User: The target is the citrate lyase acyl carrier protein of Pectobacterium carotovorum subsp. carotovorum: MKIVKESLAGTFESSDLLVKVAPADGKLTVVINSEVMKQFGHQIKQVVNETLAALGVQEGTIIVDDKGALDCVIRARVQSAVLRATDGQQIEWETL

The starting design is an antibody Fv: VH: QVQLVQSGAEVKKPGASVKVSCKASGYTFTTYYMNWVRQAPGQGLEWMGDILPQTDFTQYDKKFQGRVTMTRDTSISTAYMELSRLRSDDTAVYYCARDSGPFYGLYGMGVWGQGTTVTVSS VL: DIQMTQSPSFLSASVGDRVTITCRASQGIEYLLAWYQQKPEKAPKRLIYAADILQSGVPSRFSGSGSGTEFTLTISSLQPEDFATYYCQQSWSLVRTFGQGTKLEIK

Predicted structure:
């Protein structure tokens, strides 16, 4: 998928996260900021990168501000933000 | 008490560079985005860019891309903005301003430095 | 970039007047708008965030409303200390933008 516009998904609530995506030509930049960065930063980064790879995202700026979300919430919010930032993409099992 | 204290006024010639500092205290410096905003005499506020001190991630407004560098030193909780190849229209007050929380700036900038006047004159 | 357009650019009013300043975004920004007050020679001070939430310590005569693309700042009874320039600012985009400002003079 190609990110062609800015989007935002998620909330400020505990156990949730905010995901902001924006277009960027020629590079993929992933920024993780988390209340649990010390304990879980590697795991959060892995989940975000795996989700982006599954969506075929090769370019863009993805900013994640996490307040202790579960992995499944992280995947859902990343998917939602990416889908809102693309034109006409469909995921049969993932809609947000 | 959260505070941002900036370096003093600077007078520069065209073509030079300036580096403004912003020392933070009273909060966890590394997890809040730091913004730089300038204001030319009689003009409005102009966002220049931001930095996340934890990762050194920066974003610049396209009008400053290639001339601005934002850095930090986490050991002294200080952010820096360097502007190169100065022109007379870079004469402005330069502010540092912290995001309202550890999330990316959704509620604007709640804490501001006092401003640093940079004068560029030939 | 998201353009923020304030109206009016200049306003003159009397003490006790109700004053309204508007801010339009060039695209939807949901509720992610802040209002700032700036007095001469001073740093801006945030008055309102999230479109309608009053910053602690700001007098209750200030209020904000709006969502999407249209927002207002209202001063219900203008006081002499409200002489200032007012800015809106969107936080929806990674590239933040301010409105051009509204200079408020007290007659």
């Amino acid at each position: 998928m190609k990110i062609v516009k800015e989007s935002l998904a998620g909330t400020f609530e505990s156990s949730d996260l905010l995901v902001k995506v924006a277009p960027a030509d020629g590079k993929l930049t992933v920024v993780i900021n988390s209340e649990v960065m010390k304990q879980f930063g590697h795991q959060i980064k892995q989940v975000v990168n795996e989700t982006l790879a599954a969506l075929g995202v090769q370019e863009g700026t993805i900013i994640v501000d996490d307040k202790g979300a579960l992995d499944c919430v992280i995947r859902a919010r990343v998917q939602s933000a990416v889908l809102r930032a693309t034109d006409g993409q469909q995921i049969e099992w993932e809609t947000l | 008490q959260v505070q941002l204290v900036q370096s003093g006024a600077e007078v520069k010639k065209p073509g030079a560079s300036v580096k403004v500092s912003c020392k933070a205290s009273g909060y966890t410096f590394t997890t809040y985005y730091m913004n730089w905003v300038r204001q030319a005499p009689g003009q409005g506020l102009e966002w220049m860019g931001d930095i996340l001190p934890q990762t050194d991630f920066t974003q610049y407004d396209k009008k400053f891309q290639g001339r601005v560098t934002m850095t930090r030193d986490t050991s002294i909780s200080t952010a820096y903005m360097e502007l190169s190849r100065l022109r007379s229209d870079d004469t402005a007050v330069y502010y540092c301003a912290r995001d309202s929380g550890p999330f990316y700036g959704l509620y604007g900038m709640g804490v501001w430095g006092q401003g640093t006047t940079v004068t560029v004159s030939s | 970039d998201i353009q923020m357009t304030q109206s009016p650019s200049f306003l003159s009013a009397s003490v006790g007047d109700r004053v309204t300043i508007t801010c339009r975004a060039s695209q939807g920004i949901e509720y992610l708008l802040a209002w700032y007050q700036q007095k001469p020679e001073k740093a801006p001070k945030r008055l309102i965030y999230a479109a309608d939430i009053l910053q602690s310590g700001v007098p209750s005569r200030f209020s904000g409303s709006g969502s999407g693309t249209e927002f207002t700042l209202t001063i219900s009874s203008l006081q002499p200390e409200d002489f200032a320039t007012y800015y809106c600012q969107q936080s929806w985009s990674l590239v933040r933008t301010f409105g051009q400002g509204t200079k408020l003079e007290i007659k």

How does it sit?

Reply: Every structure and outcome here is a computed estimate, not a measurement. H: and L: mark the binder's heavy and light chains, each numbered sequentially; target residues have no prefix.

In CDR-H3, H:Phe103 nestles among Phe12, Leu18 and Asp65 to Lys67, while H:Pro102 and H:Tyr104 make backbone hydrogen bonds to Asn33 and Asp65 respectively. In CDR-H2, H:Phe57 covers the strand residues Thr29, Val31, Thr61 and Ile63. CDR-L3 meets Glu6 and Lys20.

User: L:Leu94 in CDR-L3 touches Lys20, Ala22 and Ile63, with a backbone hydrogen bond to Glu6. With L:Leu94 to Tyr, would the binder hold more firmly?

Reply: No, the predicted hold is far weaker. No reliable pose emerges; the rigid ring may be too bulky for leucine's place.

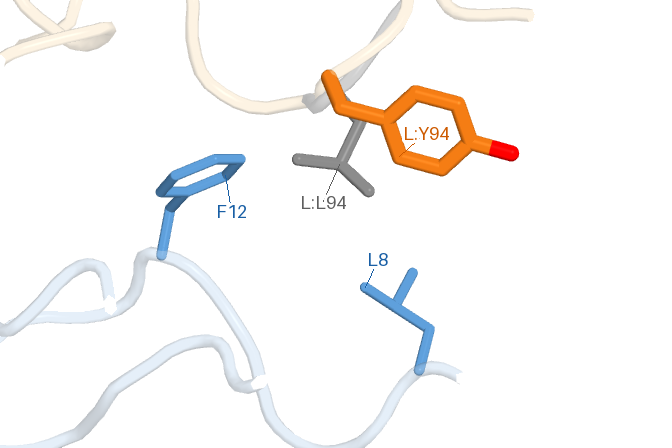
L:Leu94 to Tyr near Leu8 and Phe12, with the old binder overlaid on the new pose, the old side chain gray, the new orange and target residues blue. Only one of the repeated predictions is pictured each time, with dashes for its possible hydrogen bonds; the text counts only contacts that most of the models share.

User: Is the binder improved by L:Leu94 to Met, at that same patch?

Reply: It appears not; predicted binding hardly changes. Methionine keeps leucine's contacts and adds Thr61, suggesting that a flexible hydrophobic chain also fits. Leucine stays.

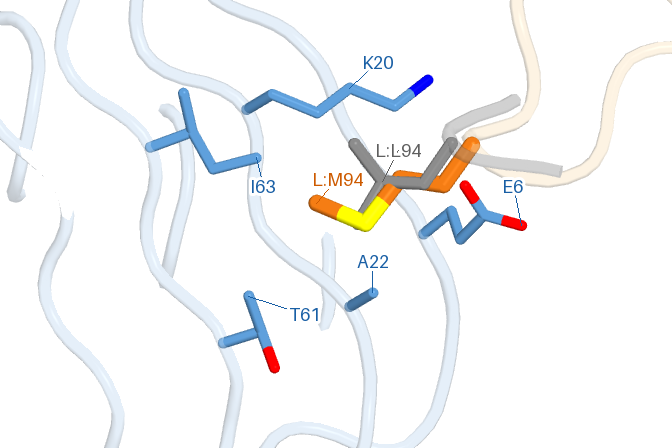
L:Leu94 to Met, with Glu6, Lys20, Ala22, Thr61 and Ile63.

User: H:Gln54 in CDR-H2 grazes Ile32, Asn33 and Met37. H:Gln54 to Arg: keep or toss?

Reply: Keep; predicted binding improves, making this the best design so far. Arginine only brushes Asn33, so the contacts don't explain the gain.

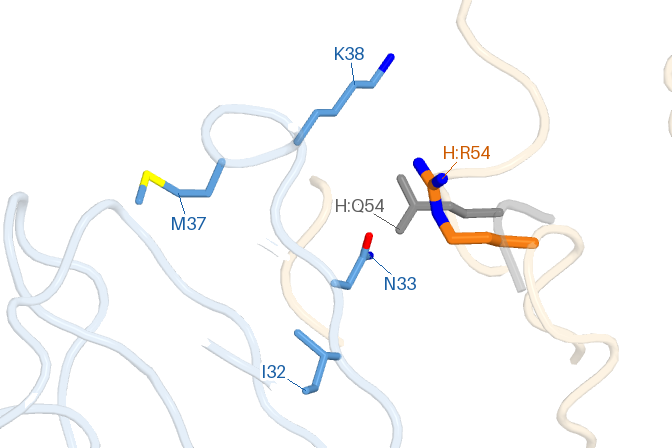
H:Gln54 to Arg, with Ile32, Asn33, Met37 and Lys38.

User: H:Gly105 in CDR-H3 has no stable target contact. Does H:Gly105 to Glu strengthen binding?

Reply: No, modelled binding weakens, and the pose is uncertain. The loop may need glycine's flexibility or small size.

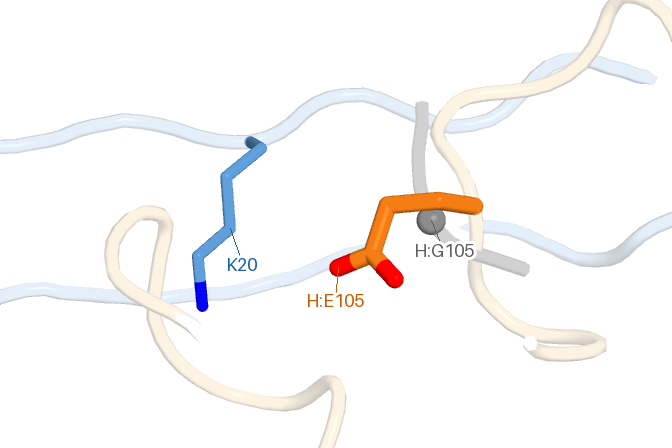
H:Gly105 to Glu, with Lys20.

User: H:Thr28 in CDR-H1 also lacks a lasting contact. Would H:Thr28 to Leu give a firmer hold?

Reply: No, the expected hold is about the same. Leucine doesn't engage the target either, and H:Thr31 loses its backbone hydrogen bond to Asn33 at no apparent cost.

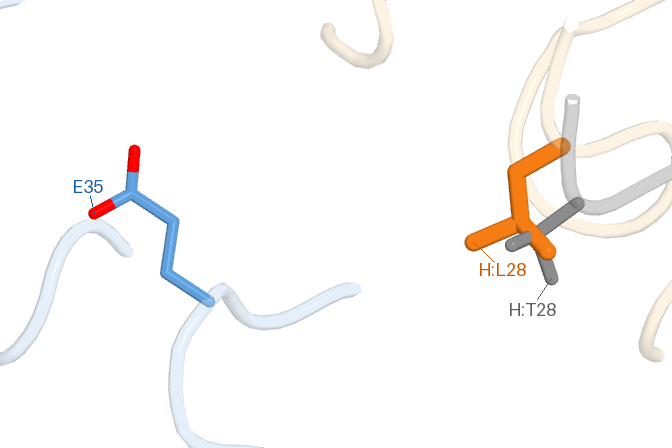
H:Thr28 to Leu, with Glu35.

User: H:Tyr104 lies against Lys20 and Ile63, besides bonding to Asp65. Is H:Tyr104 to His an improvement?

Reply: It appears so: predicted binding is far better, and this becomes the best design so far. Histidine keeps the Asp65 and Ile63 contacts and adds backbone and side-chain hydrogen bonds to Lys20. H:Arg54 now bonds to Asn33 and the Ile32 backbone. The smaller polar ring probably lets the loop settle against the strands.

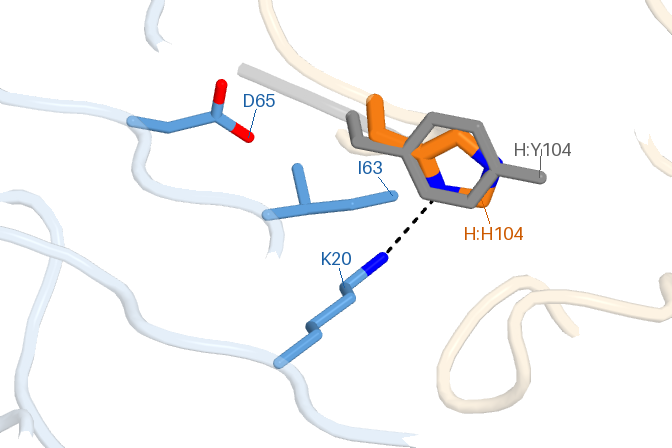
H:Tyr104 to His, with Lys20, Ile63 and Asp65.

User: H:Phe57 covers Thr29, Val31, Thr61 and Ile63. Keep or toss H:Phe57 to Tyr?

Reply: Either; computed binding is similar. Tyrosine covers the same residues, so its hydroxyl seems to add little. Phenylalanine stays.

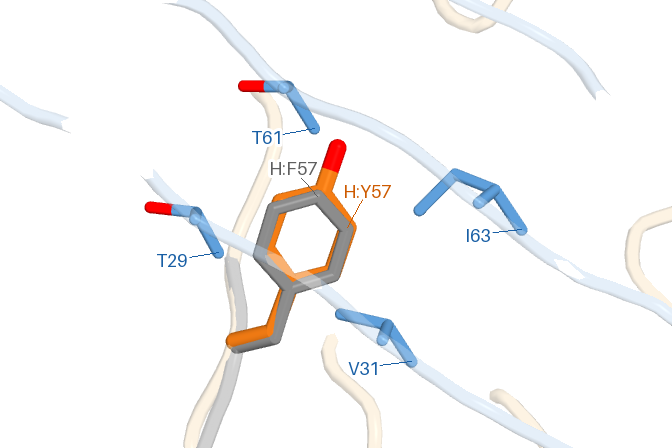
H:Phe57 to Tyr, with Thr29, Val31, Thr61 and Ile63.

User: L:Ser91 in CDR-L3 makes a backbone hydrogen bond to Lys20. Does L:Ser91 to Gln strengthen binding?

Reply: No, predicted binding gets weaker. The bond survives, leaving the cause unclear, though a longer side chain might crowd neighbouring loops.

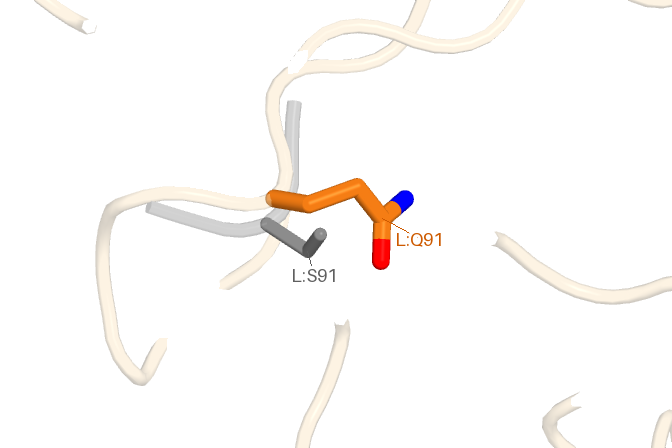
L:Ser91 to Gln, with no target residue close enough to draw.

User: H:Tyr107 in CDR-H3 just brushes Phe12. Would the binder grip better with H:Tyr107 to Phe?

Reply: No, the modelled grip is far weaker, with no dependable pose. Only a hydroxyl is removed, so that group may support the binder's own loop structure.

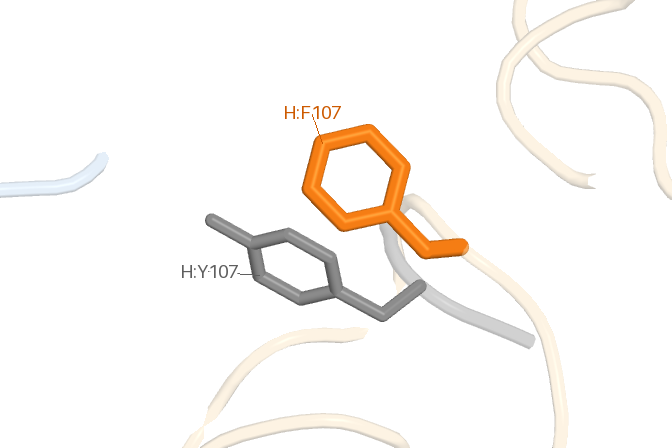
H:Tyr107 to Phe, with the old binder overlaid on the new pose and no target residue close enough to draw.

User: Its neighbour H:Leu106 rests on Phe12. Is the binder improved by H:Leu106 to Ser?

Reply: Apparently not; predicted binding holds level. Serine still meets Phe12, so a large hydrophobic side chain seems optional. Leucine stays.

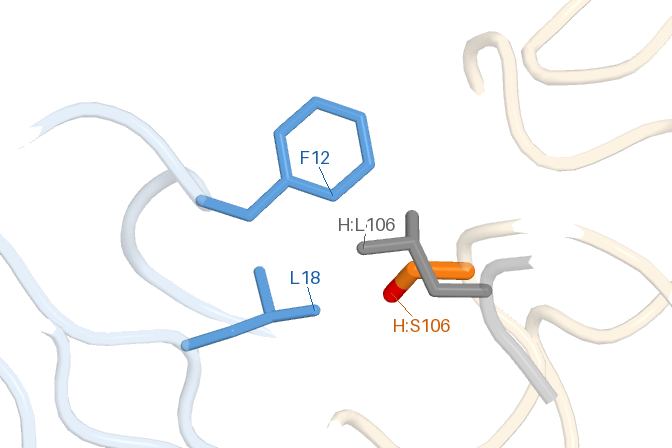
H:Leu106 to Ser, with Phe12 and Leu18.

User: L:Leu94 now touches Lys20, Thr61 and Ile63, still bonding to Glu6. L:Leu94 to Trp: keep or toss?

Reply: Toss; computed binding is far worse. Tryptophan keeps those contacts and also reaches Val21, Ala22 and Ile62, but touching more need not mean fitting better. As with tyrosine, aromatic bulk probably strains the fit.

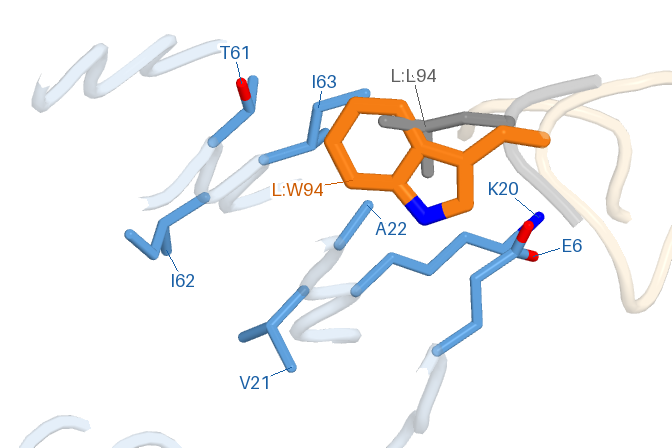
L:Leu94 to Trp, with Glu6, Lys20 to Ala22, and Thr61 to Ile63.

User: H:Arg54 hydrogen-bonds to Asn33 and the Ile32 backbone. Does H:Arg54 to Ile strengthen binding?

Reply: No, predicted binding falls sharply, and the binder cannot be placed with confidence. Isoleucine's branched, nonpolar side chain cannot form hydrogen bonds, so this site likely prefers the polar reach of arginine or glutamine.

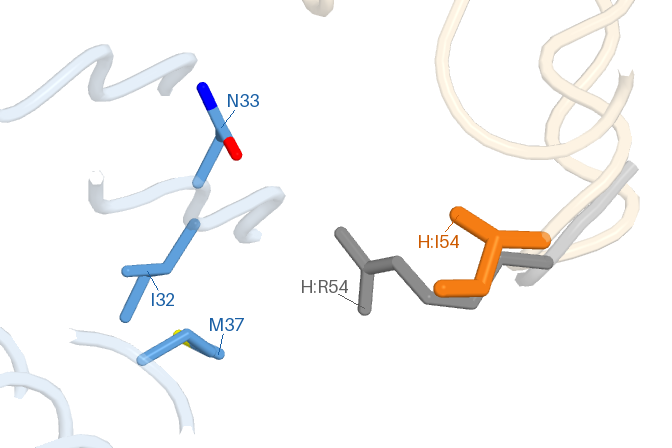
H:Arg54 to Ile, with Ile32, Asn33 and Met37.

User: H:Pro102 now only grazes Asn33. Would H:Pro102 to Thr tighten the hold?

Reply: No, the predicted hold is much as before. Threonine makes a backbone hydrogen bond to Asn33, but H:Arg54 loses its bonds to Ile32 and Asn33, perhaps cancelling the benefit.

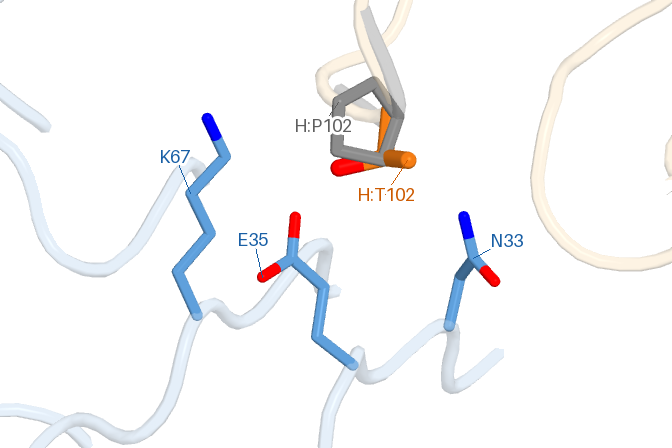
H:Pro102 to Thr near Asn33, Glu35 and Lys67, with the old binder overlaid on the new pose.

User: From that same light contact, is H:Pro102 to Gln an improvement?

Reply: It appears so, with a slight predicted gain that makes this the best design so far. Glutamine forms the backbone bond to Asn33 while H:Arg54 keeps its own bonds, which may explain the edge over threonine. L:Ile53 also meets Phe12.

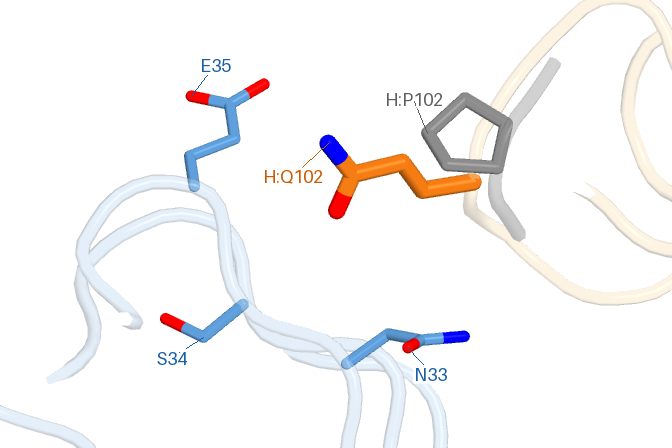
H:Pro102 to Gln, with Asn33, Ser34 and Glu35.

User: H:Phe103 sits among Phe12, Leu18, Asp65, Asp66 and Lys67. Keep or toss H:Phe103 to Tyr?

Reply: Either; expected binding is about equal. Tyrosine retains all those contacts except Asp66, suggesting that the shared ring is what matters. Phenylalanine stays.

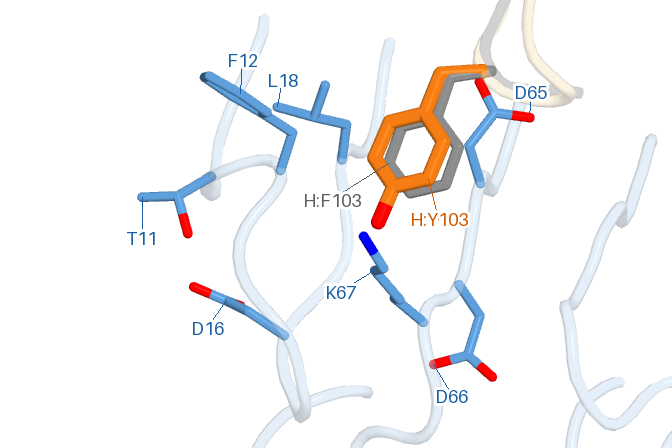
H:Phe103 to Tyr, with Thr11, Phe12, Asp16, Leu18 and Asp65 to Lys67.

User: L:Trp92 in CDR-L3 lies along Glu6, Ser7 and Leu8. Does L:Trp92 to Tyr strengthen binding?

Reply: No, modelled binding weakens. Tyrosine touches the same residues, but its smaller ring may cover them less well. Elsewhere, H:Phe103 loses Asp66 and L:Ile53 loses Phe12.

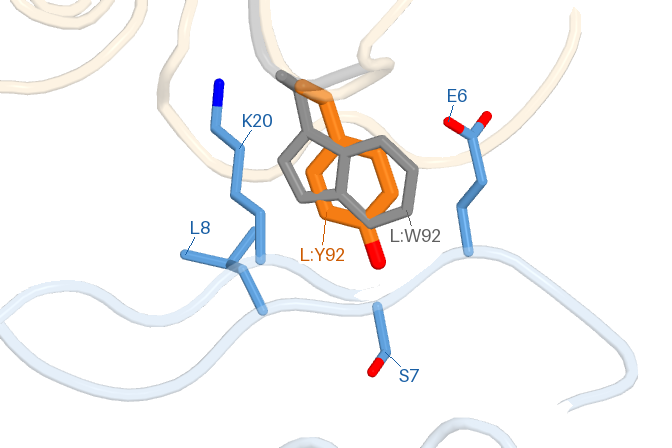
L:Trp92 to Tyr, with Glu6, Ser7, Leu8 and Lys20.

User: H:Tyr107 now skims Phe12 and Lys67. Would a variant with H:Tyr107 to Trp hold more firmly?

Reply: No, far less firmly in the prediction. Tryptophan presses against Phe12, while L:Ile53 loses that contact and H:Arg54 loses its Ile32 bond. Since phenylalanine also fares badly, tyrosine's particular shape and hydroxyl probably matter.

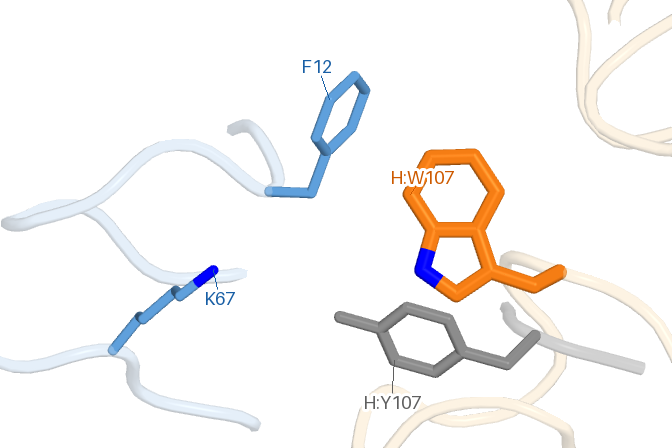
H:Tyr107 to Trp, with Phe12 and Lys67.

User: H:His104 hydrogen-bonds to Lys20 and Asp65. Is the current binder improved by the reverse substitution, H:His104 to Tyr?

Reply: It appears not; predicted binding is far worse. Tyrosine keeps the Asp65 bond but merely rests against Lys20, and L:Ser91 loses its Lys20 bond too. That supports hydrogen bonding to this lysine as histidine's likely advantage.

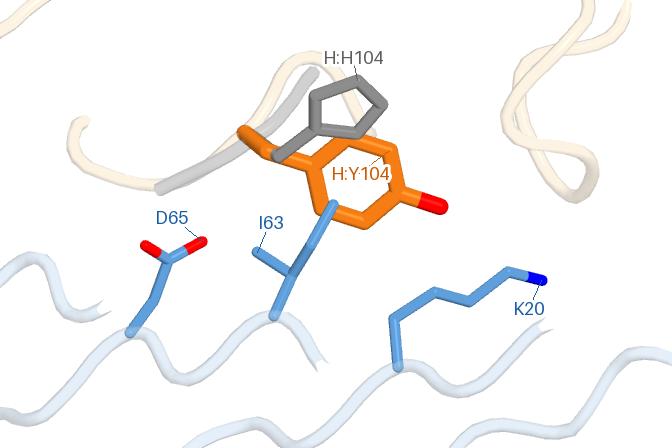
H:His104 to Tyr, with Lys20, Ile63 and Asp65.

User: H:Phe103 still contacts Phe12, Leu18 and Asp65 to Lys67. H:Phe103 to Lys: keep or toss?

Reply: Toss; computed binding drops steeply. Lysine hydrogen-bonds to the backbones of Thr11, Phe12, Glu13 and Asp16, but these bonds probably cannot repay burying a charge and losing the aromatic ring.

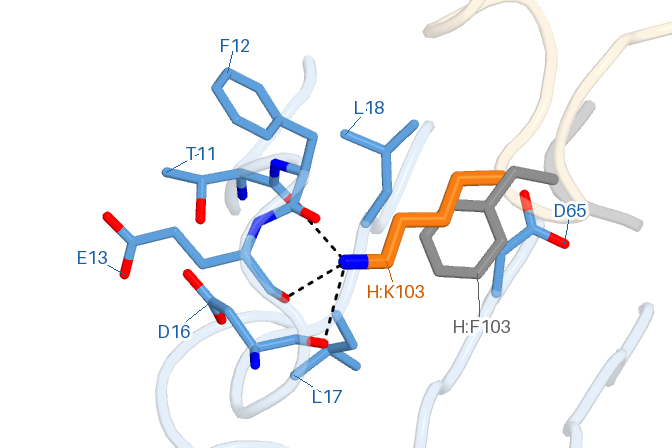
H:Phe103 to Lys, with Thr11 to Glu13, Asp16 to Leu18, and Asp65.

User: Which design is best overall?

Reply: The variant carrying H:Gln54 to Arg, H:Tyr104 to His and H:Pro102 to Gln, predicted to bind far better than the start: VH: QVQLVQSGAEVKKPGASVKVSCKASGYTFTTYYMNWVRQAPGQGLEWMGDILPRTDFTQYDKKFQGRVTMTRDTSISTAYMELSRLRSDDTAVYYCARDSGQFHGLYGMGVWGQGTTVTVSS VL: DIQMTQSPSFLSASVGDRVTITCRASQGIEYLLAWYQQKPEKAPKRLIYAADILQSGVPSRFSGSGSGTEFTLTISSLQPEDFATYYCQQSWSLVRTFGQGTKLEIK

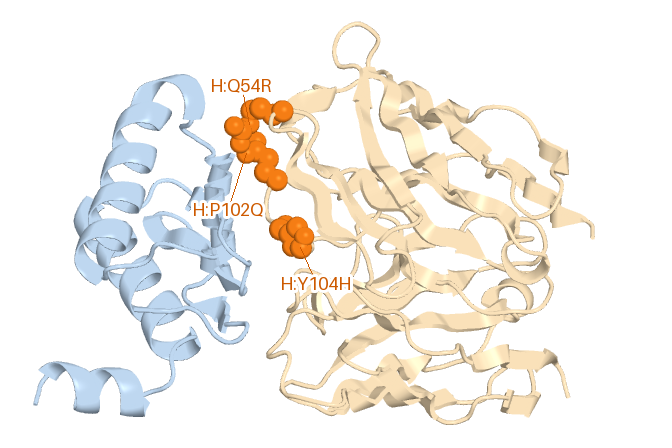
The whole final complex, target pale blue and binder pale orange, with side chains that differ from the start as orange spheres.

User: What does this target want from a binder?

Reply: The predictions favor hydrogen bonds to its strands: histidine at H:104 for Lys20 and Asp65, arginine at H:54 for Ile32 and Asn33, and, more modestly, glutamine at H:102 for Asn33.

Around these, they favor well-fitted hydrophobic packing: phenylalanine or tyrosine at H:57 over Val31 and Ile63, either ring at H:103 against Phe12 and Leu18, tryptophan at L:92 along Glu6 to Leu8, and leucine or methionine at L:94.

They disfavor aromatic bulk at L:94, lysine at H:103, isoleucine at H:54 and tyrosine at H:104. They also favor keeping L:Ser91, H:Gly105 and H:Tyr107, which appear to matter despite limited contact with the target.